Student: The target is the archaeal 30S ribosomal protein S24e: MEIIERKENTLLGRVEIFFALNHANAPTPSLSKMIEMVMKLEPGSKKDLIYIKNVNTRFGMARTNGLALIYESEEDANLEPEYIKSRHEIPEESSAEVSEGGDE

The starting nanobody, numbered sequentially along its chain, is: QVQLQESGGGLVQPGGSLRLSCAASGFTADMSLMSWVRQAPGEGREWVSDIGLSSGATFYADSVKGRFTIARDNVKNTLYLLMDSLKSDDTAVYYCARLDYYIGGGDSTPSEHWGQGTQVTVSS

Predicted complex (target, then binder):
């Protein structure tokens, strides 16, 4: 994963990374894989606070551009629309915290 | 709006060198890159090189690494492709392209802008 540009946005409590990926002879990496790559580039970042969006794979070129947003807190991450949050679900954490408590 | 005009193409012998230029005018986006893309007759488009407009970071396809250099002149708003050690496989129409990202609340496709292309012919 190559960083094209990195900006710190203190007003919104996030880091903004415009990235590129070469995946010659391979399919576009999964969302989960892209999150792992971001965590390696940004030590101390939290998996559930990373949002990948604006993913664009150029025709026939096996090169993908995208935007990674790394939030400081869940409160800051509430800026993300629900459909973006839904596609970033983390199964282990989801199964641990919600289904046991319920409304009971 | 964004206007892209390539120039500097021509006929060159194998092992020769050529410099392509792309005059760019237009607007600023949140995050932008410029690219060189090529297309040989009857083939699909092939990505050649990218440069980030703010960072200056450069990236190359494996087929051109060590032979091609992407550069920009912010004063002249001009993108360059310096091509060395040219091969017959490099024969193509070379396009300048610009990809503009706007950071918003949702997921969006970037704006793409393409020039008209300039022909590079490497004759053996």
């Amino acid at each position: 994963m190559e960083i094209i540009e990195r900006k710190e946005n203190t007003l919104l409590g996030r880091v903004e990374i415009f990235f590129a990926l070469n995946h010659a002879n391979a399919p576009t990496p999964s969302l989960s894989k892209m999150i792992e790559m971001v965590m390696k580039l940004e030590p101390g970042s939290k998996k559930d606070l990373i949002y990948i969006k604006n993913v664009n794979t150029r025709f026939g070129m096996a090169r993908t551009n995208g935007l990674a947003l790394i939030y400081e807190s869940e409160e800051d991450a509430n800026l993300e629309p629900e459909y973006i949050k839904s596609r970033h679900e983390i199964p282990e954490e989801s199964s641990a915290e919600v289904s046991e408590g319920g409304d009971e | 709006q964004v206007q892209l005009q390539e120039s500097g193409g021509g006929l060159v012998q194998p092992g020769g060198s050529l410099r392509l230029s792309c005059a760019a005018s237009g607007f600023t986006a949140d995050m932008s890159l410029m690219s060189w893309v090529r297309q040989a007759p009857g083939e699909g488009r092939e990505w050649v090189s990218d440069i980030g407009l703010s960072s200056g970071a450069t990236f190359y396809a494996d087929s051109v690494k060590g032979r091609f250099t992407i550069a920009r002149d912010n004063v002249k708003n001009t993108l360059y492709l310096l091509m060395d050690s040219l091969k017959s496989d490099d024969t193509a129409v070379y396009y300048c392209a610009r990809l503009d990202y706007y950071i918003g609340g949702g997921d969006s496709t970037p704006s793409e802008h393409w020039g008209q292309g300039t022909q590079v012919t490497v004759s053996s």

Tutor: Every structure and binding outcome here is a prediction from a modeled interface, not a measurement.

Student: The first trial gives the binder arginine in place of Leu33, tyrosine in place of Ser55 and leucine in place of Tyr101. What happens?

Tutor: Predicted affinity decreases sharply, and no reliable complex emerges. Originally, Leu33 in CDR1 and Tyr101 in CDR3 rest against target Phe18, while Ser55 and Tyr101 hydrogen-bond to the target's backbone. Disturbing any of these could be responsible.

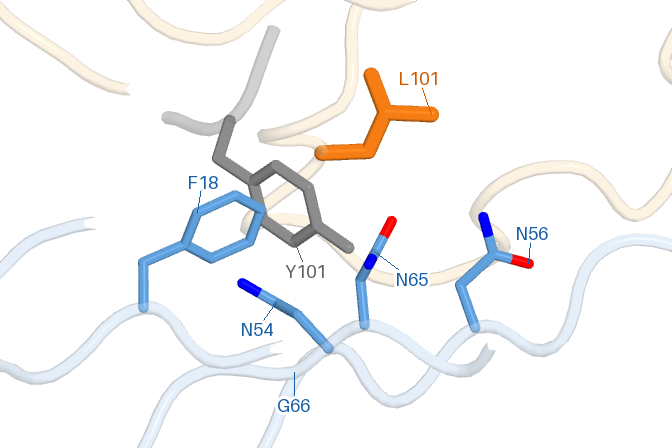
Leucine (new, orange) in place of Tyr101 (old, gray), with target residues including Phe18 and Asn54 in blue. Here and below, any dashes link polar atoms that lie close in one sampled model; the discussion ignores those that don't recur across predictions.

Student: What about glutamate in place of Ser32 and phenylalanine in place of Leu33?

Tutor: That ranks far lower, with no dependable docking. Both original side chains lie near target Phe18, where a charge or a bulkier ring may fit poorly.

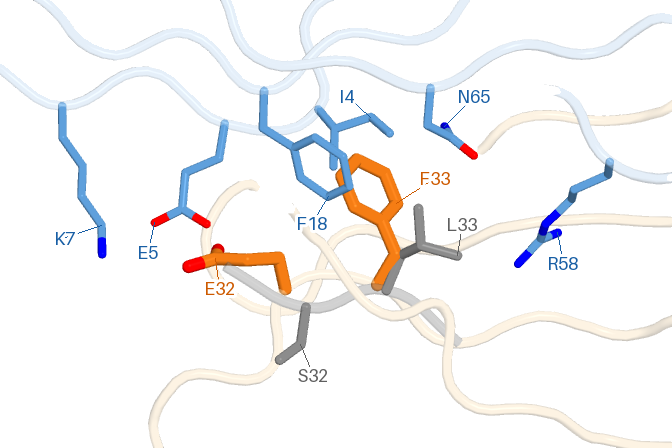
Glutamate in place of Ser32 and phenylalanine in place of Leu33, overlaid on the earlier pose near target Phe18.

Student: And aspartate in place of Ser32, phenylalanine in place of Leu33 and isoleucine in place of Gly52?

Tutor: The calculation strongly disfavors it and cannot place the binder confidently. Gly52 in CDR2 grazes target Ile4, so isoleucine might crowd it, though the CDR1 mutations are suspects too.

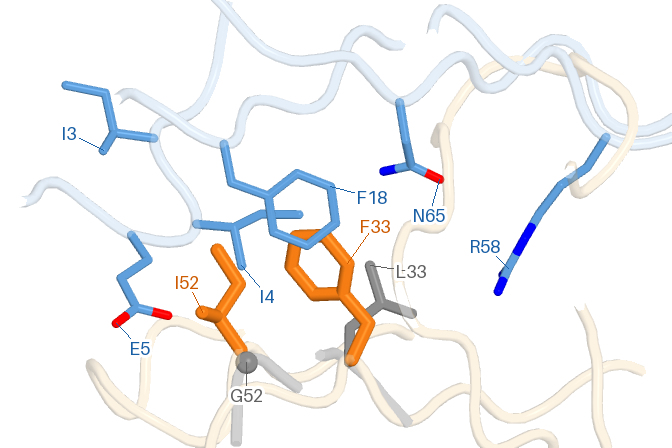
Phenylalanine in place of Leu33 and isoleucine in place of Gly52, overlaid on the earlier pose near target Ile4 and Phe18.

Student: How about arginine in place of Ser54 and glutamate in place of Pro110?

Tutor: Predicted affinity increases greatly, making this the best design so far. Arg54 lies against target Glu5, which serine only brushed, and their opposite charges may help. In CDR3, Glu110 trades proline's contact with target Asn56 for a hydrogen bond to target Asn54. The backbone of binder Gly104 and Gly105 also switches from target Lys53 to Arg14. Both mutations carry forward, their separate shares unknown.

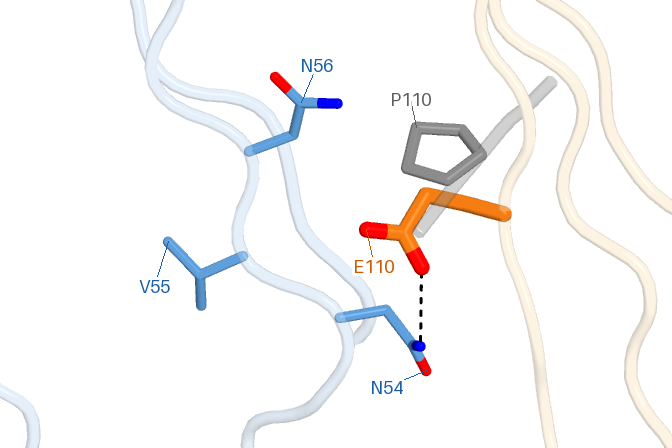
Glutamate in place of Pro110, beside target Asn54 and Asn56.

Student: What if that design gets phenylalanine in place of Ile103 and tryptophan in place of both Gly105 and Ser108?

Tutor: It ranks lower. Position 103 leaves target Leu67, and position 105 loses its backbone bond to target Arg14. Trp108 reaches Leu67 but lacks serine's side-chain bond to target Asn54. This loop may accommodate large rings poorly.

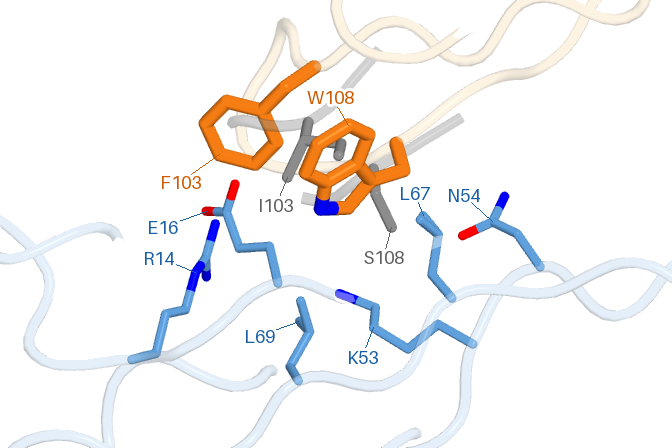
Tryptophan in place of Ser108 and phenylalanine in place of Ile103, near target Arg14, Asn54 and Leu67.

Student: Suppose we have phenylalanine in place of both Met31 and Tyr101, and proline in place of Glu110?

Tutor: Predicted affinity decreases. Phe31 touches more of the target than methionine, but positions 101 and 110 both lose hydrogen bonds to target Asn54, which plausibly outweighs the extra packing.

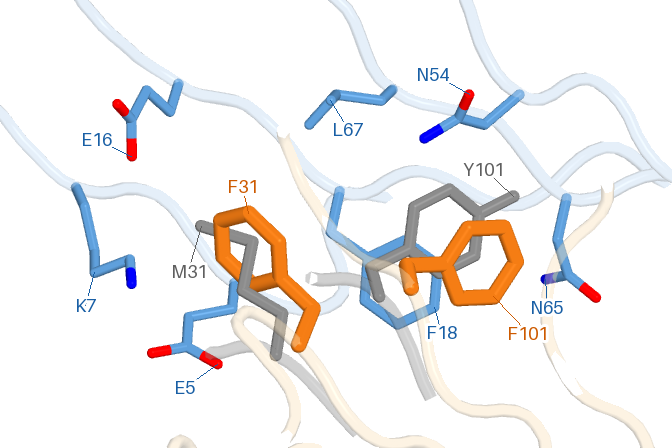
Phenylalanine in place of Met31 and Tyr101, with target Phe18, Asn54 and Leu67.

Student: What do aspartate in place of Gly105 and arginine in place of Glu110 do?

Tutor: The pair is disfavored. Asp105 keeps the backbone bond to target Arg14 and adds contact with target Leu12. Arg110 lies along target Asn54 and Asn56 without glutamate's hydrogen bond, a possible source of the loss.

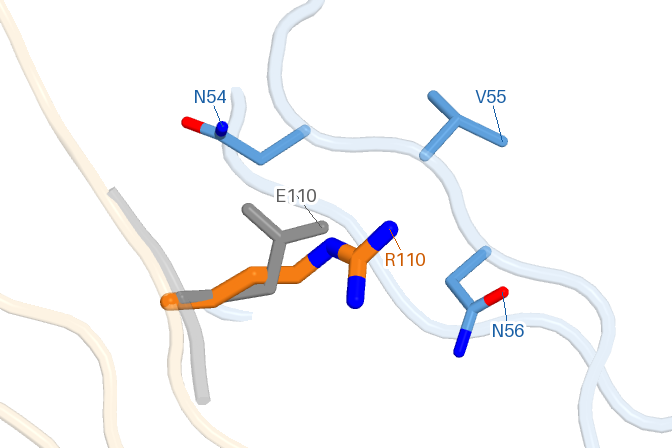
Arginine in place of Glu110, beside target Asn54 and Asn56.

Student: And tyrosine in place of both Asp50 and Thr109?

Tutor: This ranks much lower, leaving no trustworthy pose. Thr109 hardly meets the target, but Asp50 in CDR2 forms a salt bridge with target Arg63 that neutral tyrosine cannot reproduce.

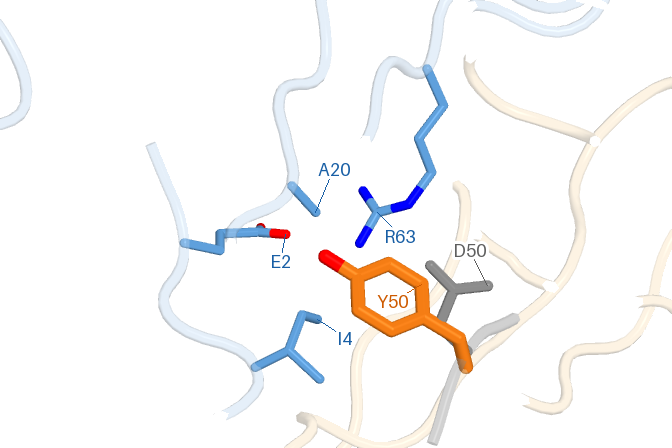
Tyrosine in place of Asp50, overlaid on the earlier pose near target Arg63.

Student: What about lysine in place of Ser55, tryptophan in place of Phe59 and asparagine in place of Tyr101?

Tutor: The calculation disfavors them. Trp59 gains a hydrogen bond to target Glu2, but Lys55 loses serine's bond to the backbone of target Ile4. Asn101 bonds to target Asn54 yet gives up the ring's packing against target Phe18 and Leu67, suggesting that polarity alone is insufficient there.

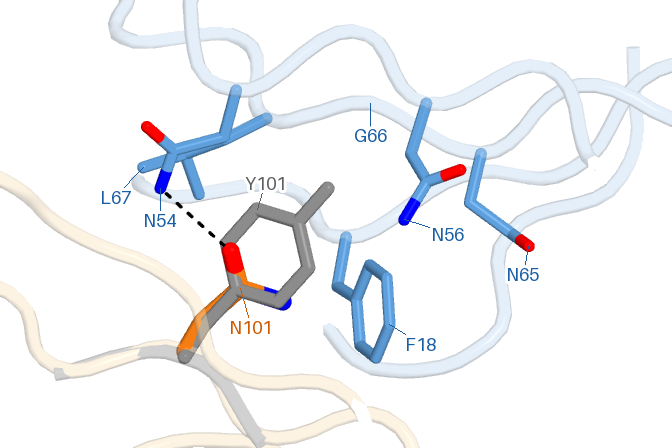
Asparagine in place of Tyr101, with target Phe18, Asn54 and Leu67.

Student: How do phenylalanine in place of Met31, aspartate in place of Ser35 and histidine in place of Asp107 fare?

Tutor: They rank higher, and all three carry forward in the best design so far. Phe31 keeps methionine's contacts with target Glu5, Glu16 and Phe18 and adds Lys7 and Leu67. Asp35 turns a hydrogen bond with target Arg58 into a salt bridge, while binder Glu112 loses its own bridge to that arginine. His107 only skims the target. Broader packing and the new charge pair are plausible causes, though neither is isolated.

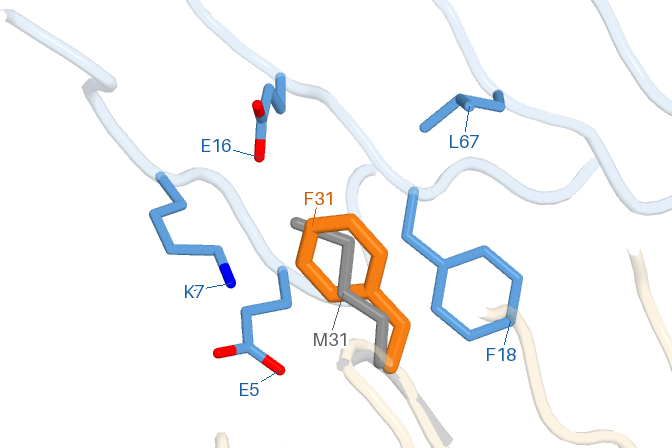
Phenylalanine in place of Met31, among target Glu5, Lys7, Glu16, Phe18 and Leu67.

Student: From there, what follows from aspartate in place of Gly106 and proline in place of Glu110?

Tutor: A large decrease in predicted affinity. Asp106 touches target Tyr83 but loses glycine's backbone bond to target Lys53, and proline cannot supply glutamate's bond to target Asn54. Neighboring CDR3 hydrogen bonds vanish too, suggesting that they depend on one another.

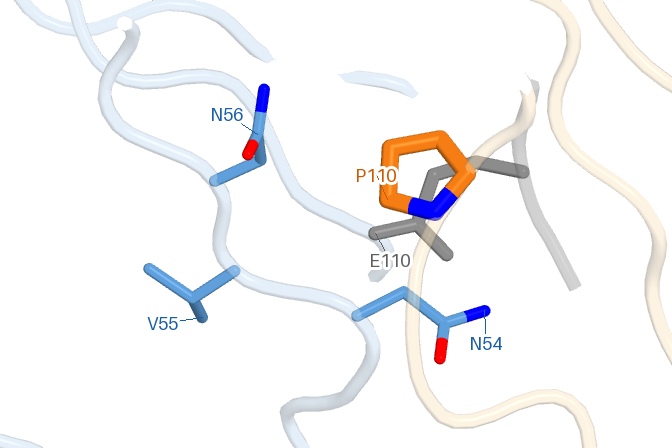
Proline in place of Glu110, beside target Asn54 and Asn56.

Student: And aspartate in place of Leu33 with tyrosine in place of Phe59?

Tutor: That is heavily disfavored, and its placement is uncertain. Leu33 covers target Ile4 and Phe18, where burying a charge is probably costly. Binder Phe59 also meets Ile4, so its added hydroxyl could contribute.

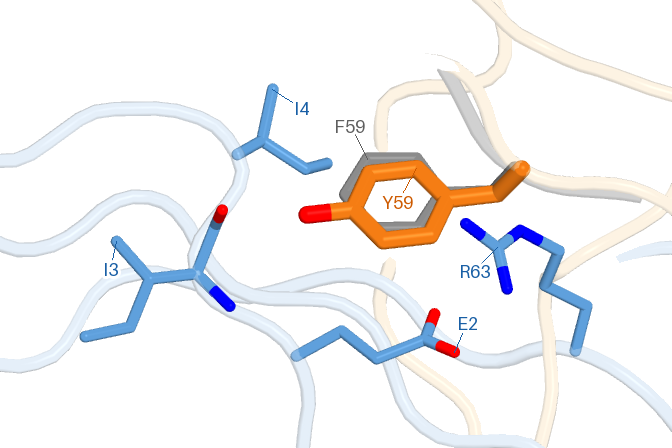
Tyrosine in place of binder Phe59, overlaid on the earlier pose near target Glu2 and Ile4.

Student: What happens with lysine in place of Phe31 and asparagine in place of Glu110?

Tutor: The design ranks far lower. Lys31 makes no lasting contact where the ring packed broadly, and the shorter Asn110 only brushes target Asn54. The binder's framework residues Arg45 and Trp114 also lose contact with target Phe59.

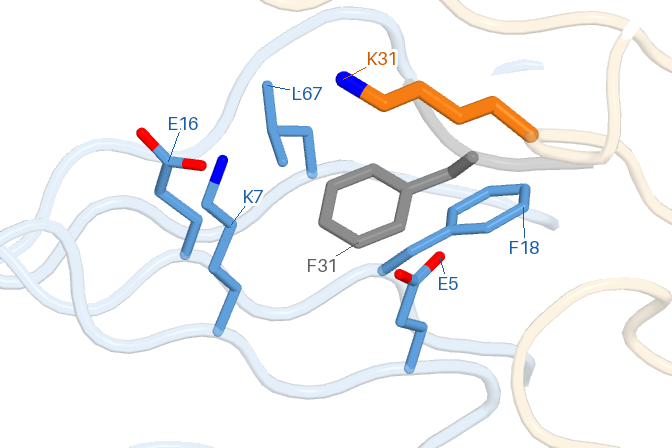
Lysine in place of Phe31, with target Glu5, Glu16 and Phe18.

Student: What about glutamine in place of Asp30 and arginine in place of Phe31?

Tutor: Predicted affinity decreases steeply. Position 30 has little contact either way. Arg31 forms salt bridges with target Glu5 and Glu16, but sits near the positive target Lys7 and leaves target Leu67. Framework contacts with target Phe59 disappear again. Charge pairing apparently fails to make up for these costs.

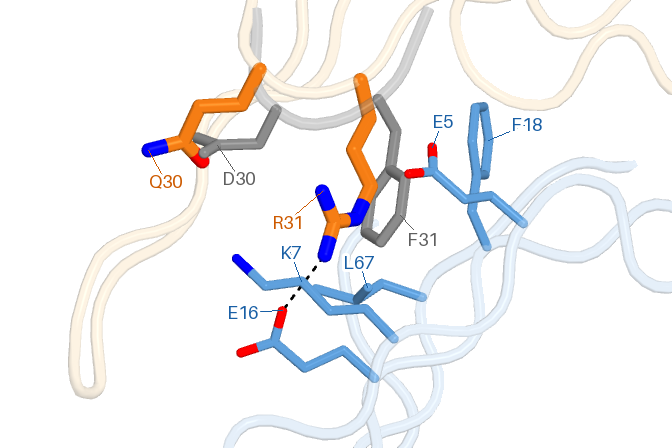
Glutamine in place of Asp30 and arginine in place of Phe31, near target Glu5, Lys7 and Glu16.

Student: And glycine in place of Ser32, asparagine in place of Ser55 and tyrosine in place of Gly106?

Tutor: These are strongly disfavored, with no reliable structure to explain why. Ser55 bonds to target Ile4 and Gly106 to target Lys53, and larger residues might upset either geometry.

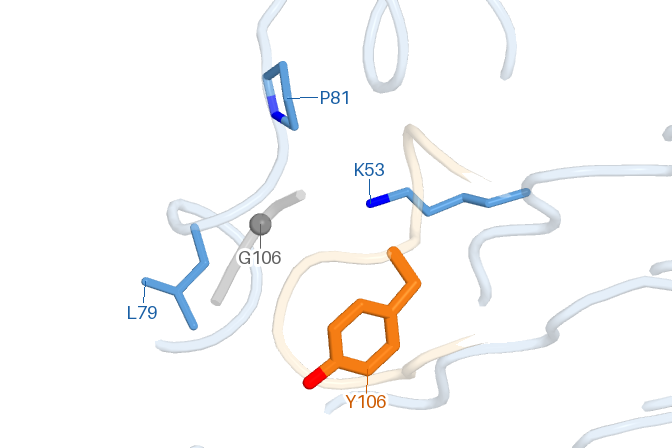
Tyrosine in place of Gly106, overlaid on the earlier pose near target Lys53, Leu79 and Pro81.

Student: How does a trial with aspartate in place of Gly105, threonine in place of Ser108 and proline in place of Glu110 rank?

Tutor: Much lower. Thr108 keeps the backbone bond to target Asn54, but the side-chain bonds from positions 108 and 110 go, as do the loop's bonds to target Arg14 and Lys53. New contacts from binder Tyr101 and Ile103 seem insufficient to compensate.

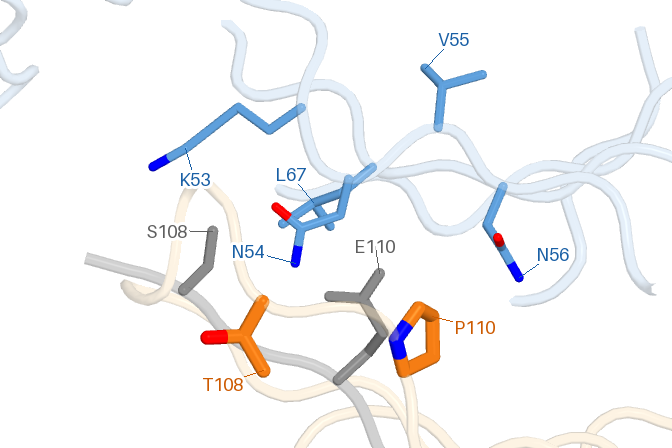
Threonine in place of Ser108 and proline in place of Glu110, near target Lys53, Asn54 and Asn56.

Student: What of tryptophan in place of Phe59 and arginine in place of Ser108?

Tutor: Predicted affinity decreases greatly. Trp59 retains its packing and adds a hydrogen bond to target Glu2, whereas Arg108 loses both of serine's bonds to target Asn54. That makes arginine the likelier cause.

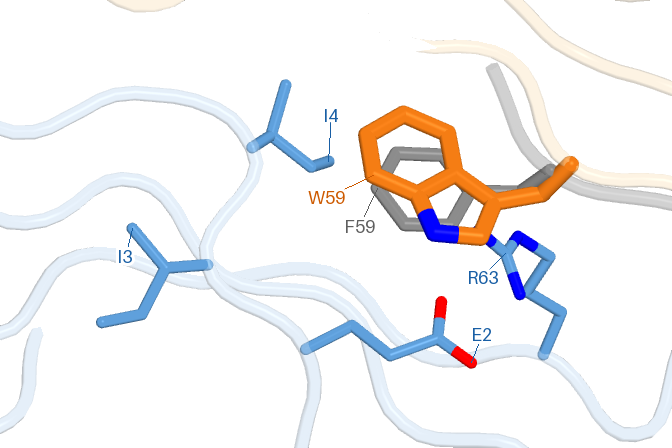
Tryptophan in place of binder Phe59, beside target Glu2 and Ile4.

Student: And glutamate in place of both Asp50 and Gly105?

Tutor: It ranks lower, and the contacts do not clearly explain why. Glu50 keeps the bridge to target Arg63, Glu105 keeps the backbone bond to target Arg14, and both add contacts. Elsewhere, binder Leu33 leaves target Ile4, and binder Arg45 leaves target Phe59.

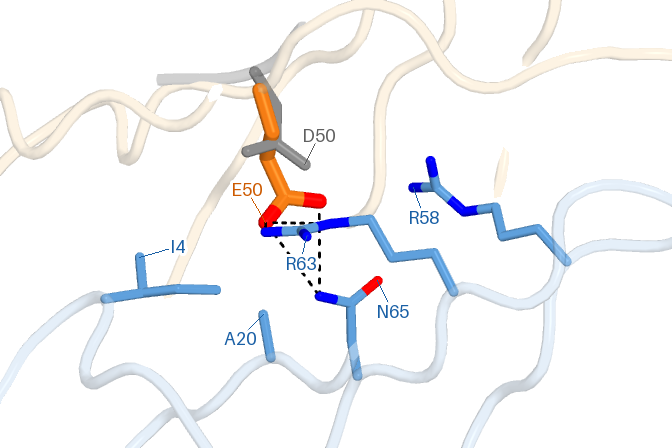
Glutamate in place of Asp50, near target Arg63 and Asn65.

Student: What about aspartate in place of both Leu99 and Glu112?

Tutor: The calculation strongly disfavors this pair. Both CDR3 aspartates form salt bridges with target Arg58, but leucine's packing against target Phe18 is lost, along with binder Glu110's bond to target Asn54. With binder Asp35 already there, the extra acids may concentrate too much negative charge.

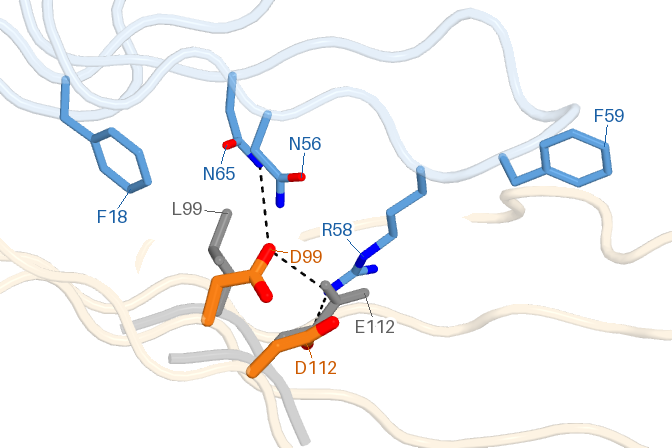
Aspartate in place of Leu99 and Glu112, with target Phe18, Arg58 and Asn65.

Student: Which design ranks highest overall?

Tutor: The one from the tenth trial, with predicted affinity far above the start and a confidently modeled interface. It carries Phe31, Asp35, Arg54, His107 and Glu110: QVQLQESGGGLVQPGGSLRLSCAASGFTADFSLMDWVRQAPGEGREWVSDIGLRSGATFYADSVKGRFTIARDNVKNTLYLLMDSLKSDDTAVYYCARLDYYIGGGHSTESEHWGQGTQVTVSS

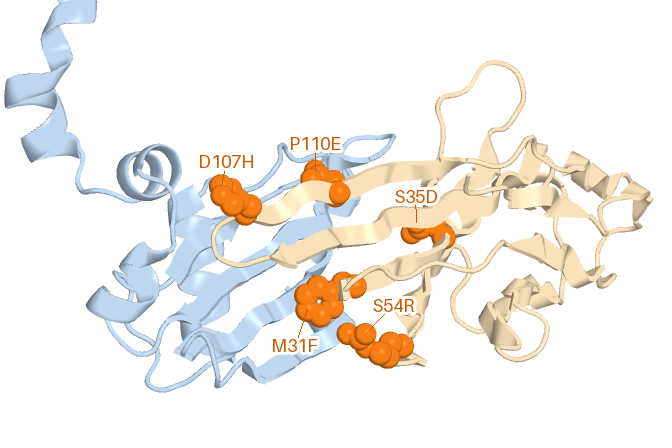
The whole final complex, with the target pale blue, the binder pale orange and side chains that differ from the start as orange spheres.

Student: So what does this target want from a binder?

Tutor: The predictions favor hydrophobic cover over target Ile4, Phe18 and Leu67, supplied by binder rings at 31, 59 and 101, leucines at 33 and 99, and Ile103. Tyrosine suits 101 because it can both pack and hydrogen-bond. Around that patch, they favor aspartates at 35 and 50 facing target Arg58 and Arg63, with binder Arg54 and Ser55 beside target Glu5 and Ile4.

In CDR3, they favor Ser108 and Glu110 bonding to target Asn54, and glycines at 105 and 106 whose backbones reach target Arg14 and Lys53. Designs with charges at 31, 33 or 99, bulky residues at 105, 106 or 108, or a replacement for Glu110 all rank lower. Because mutations always come in groups here, each preference is an inference, but the predictions repeatedly disfavor gaining a salt bridge at the expense of hydrophobic packing.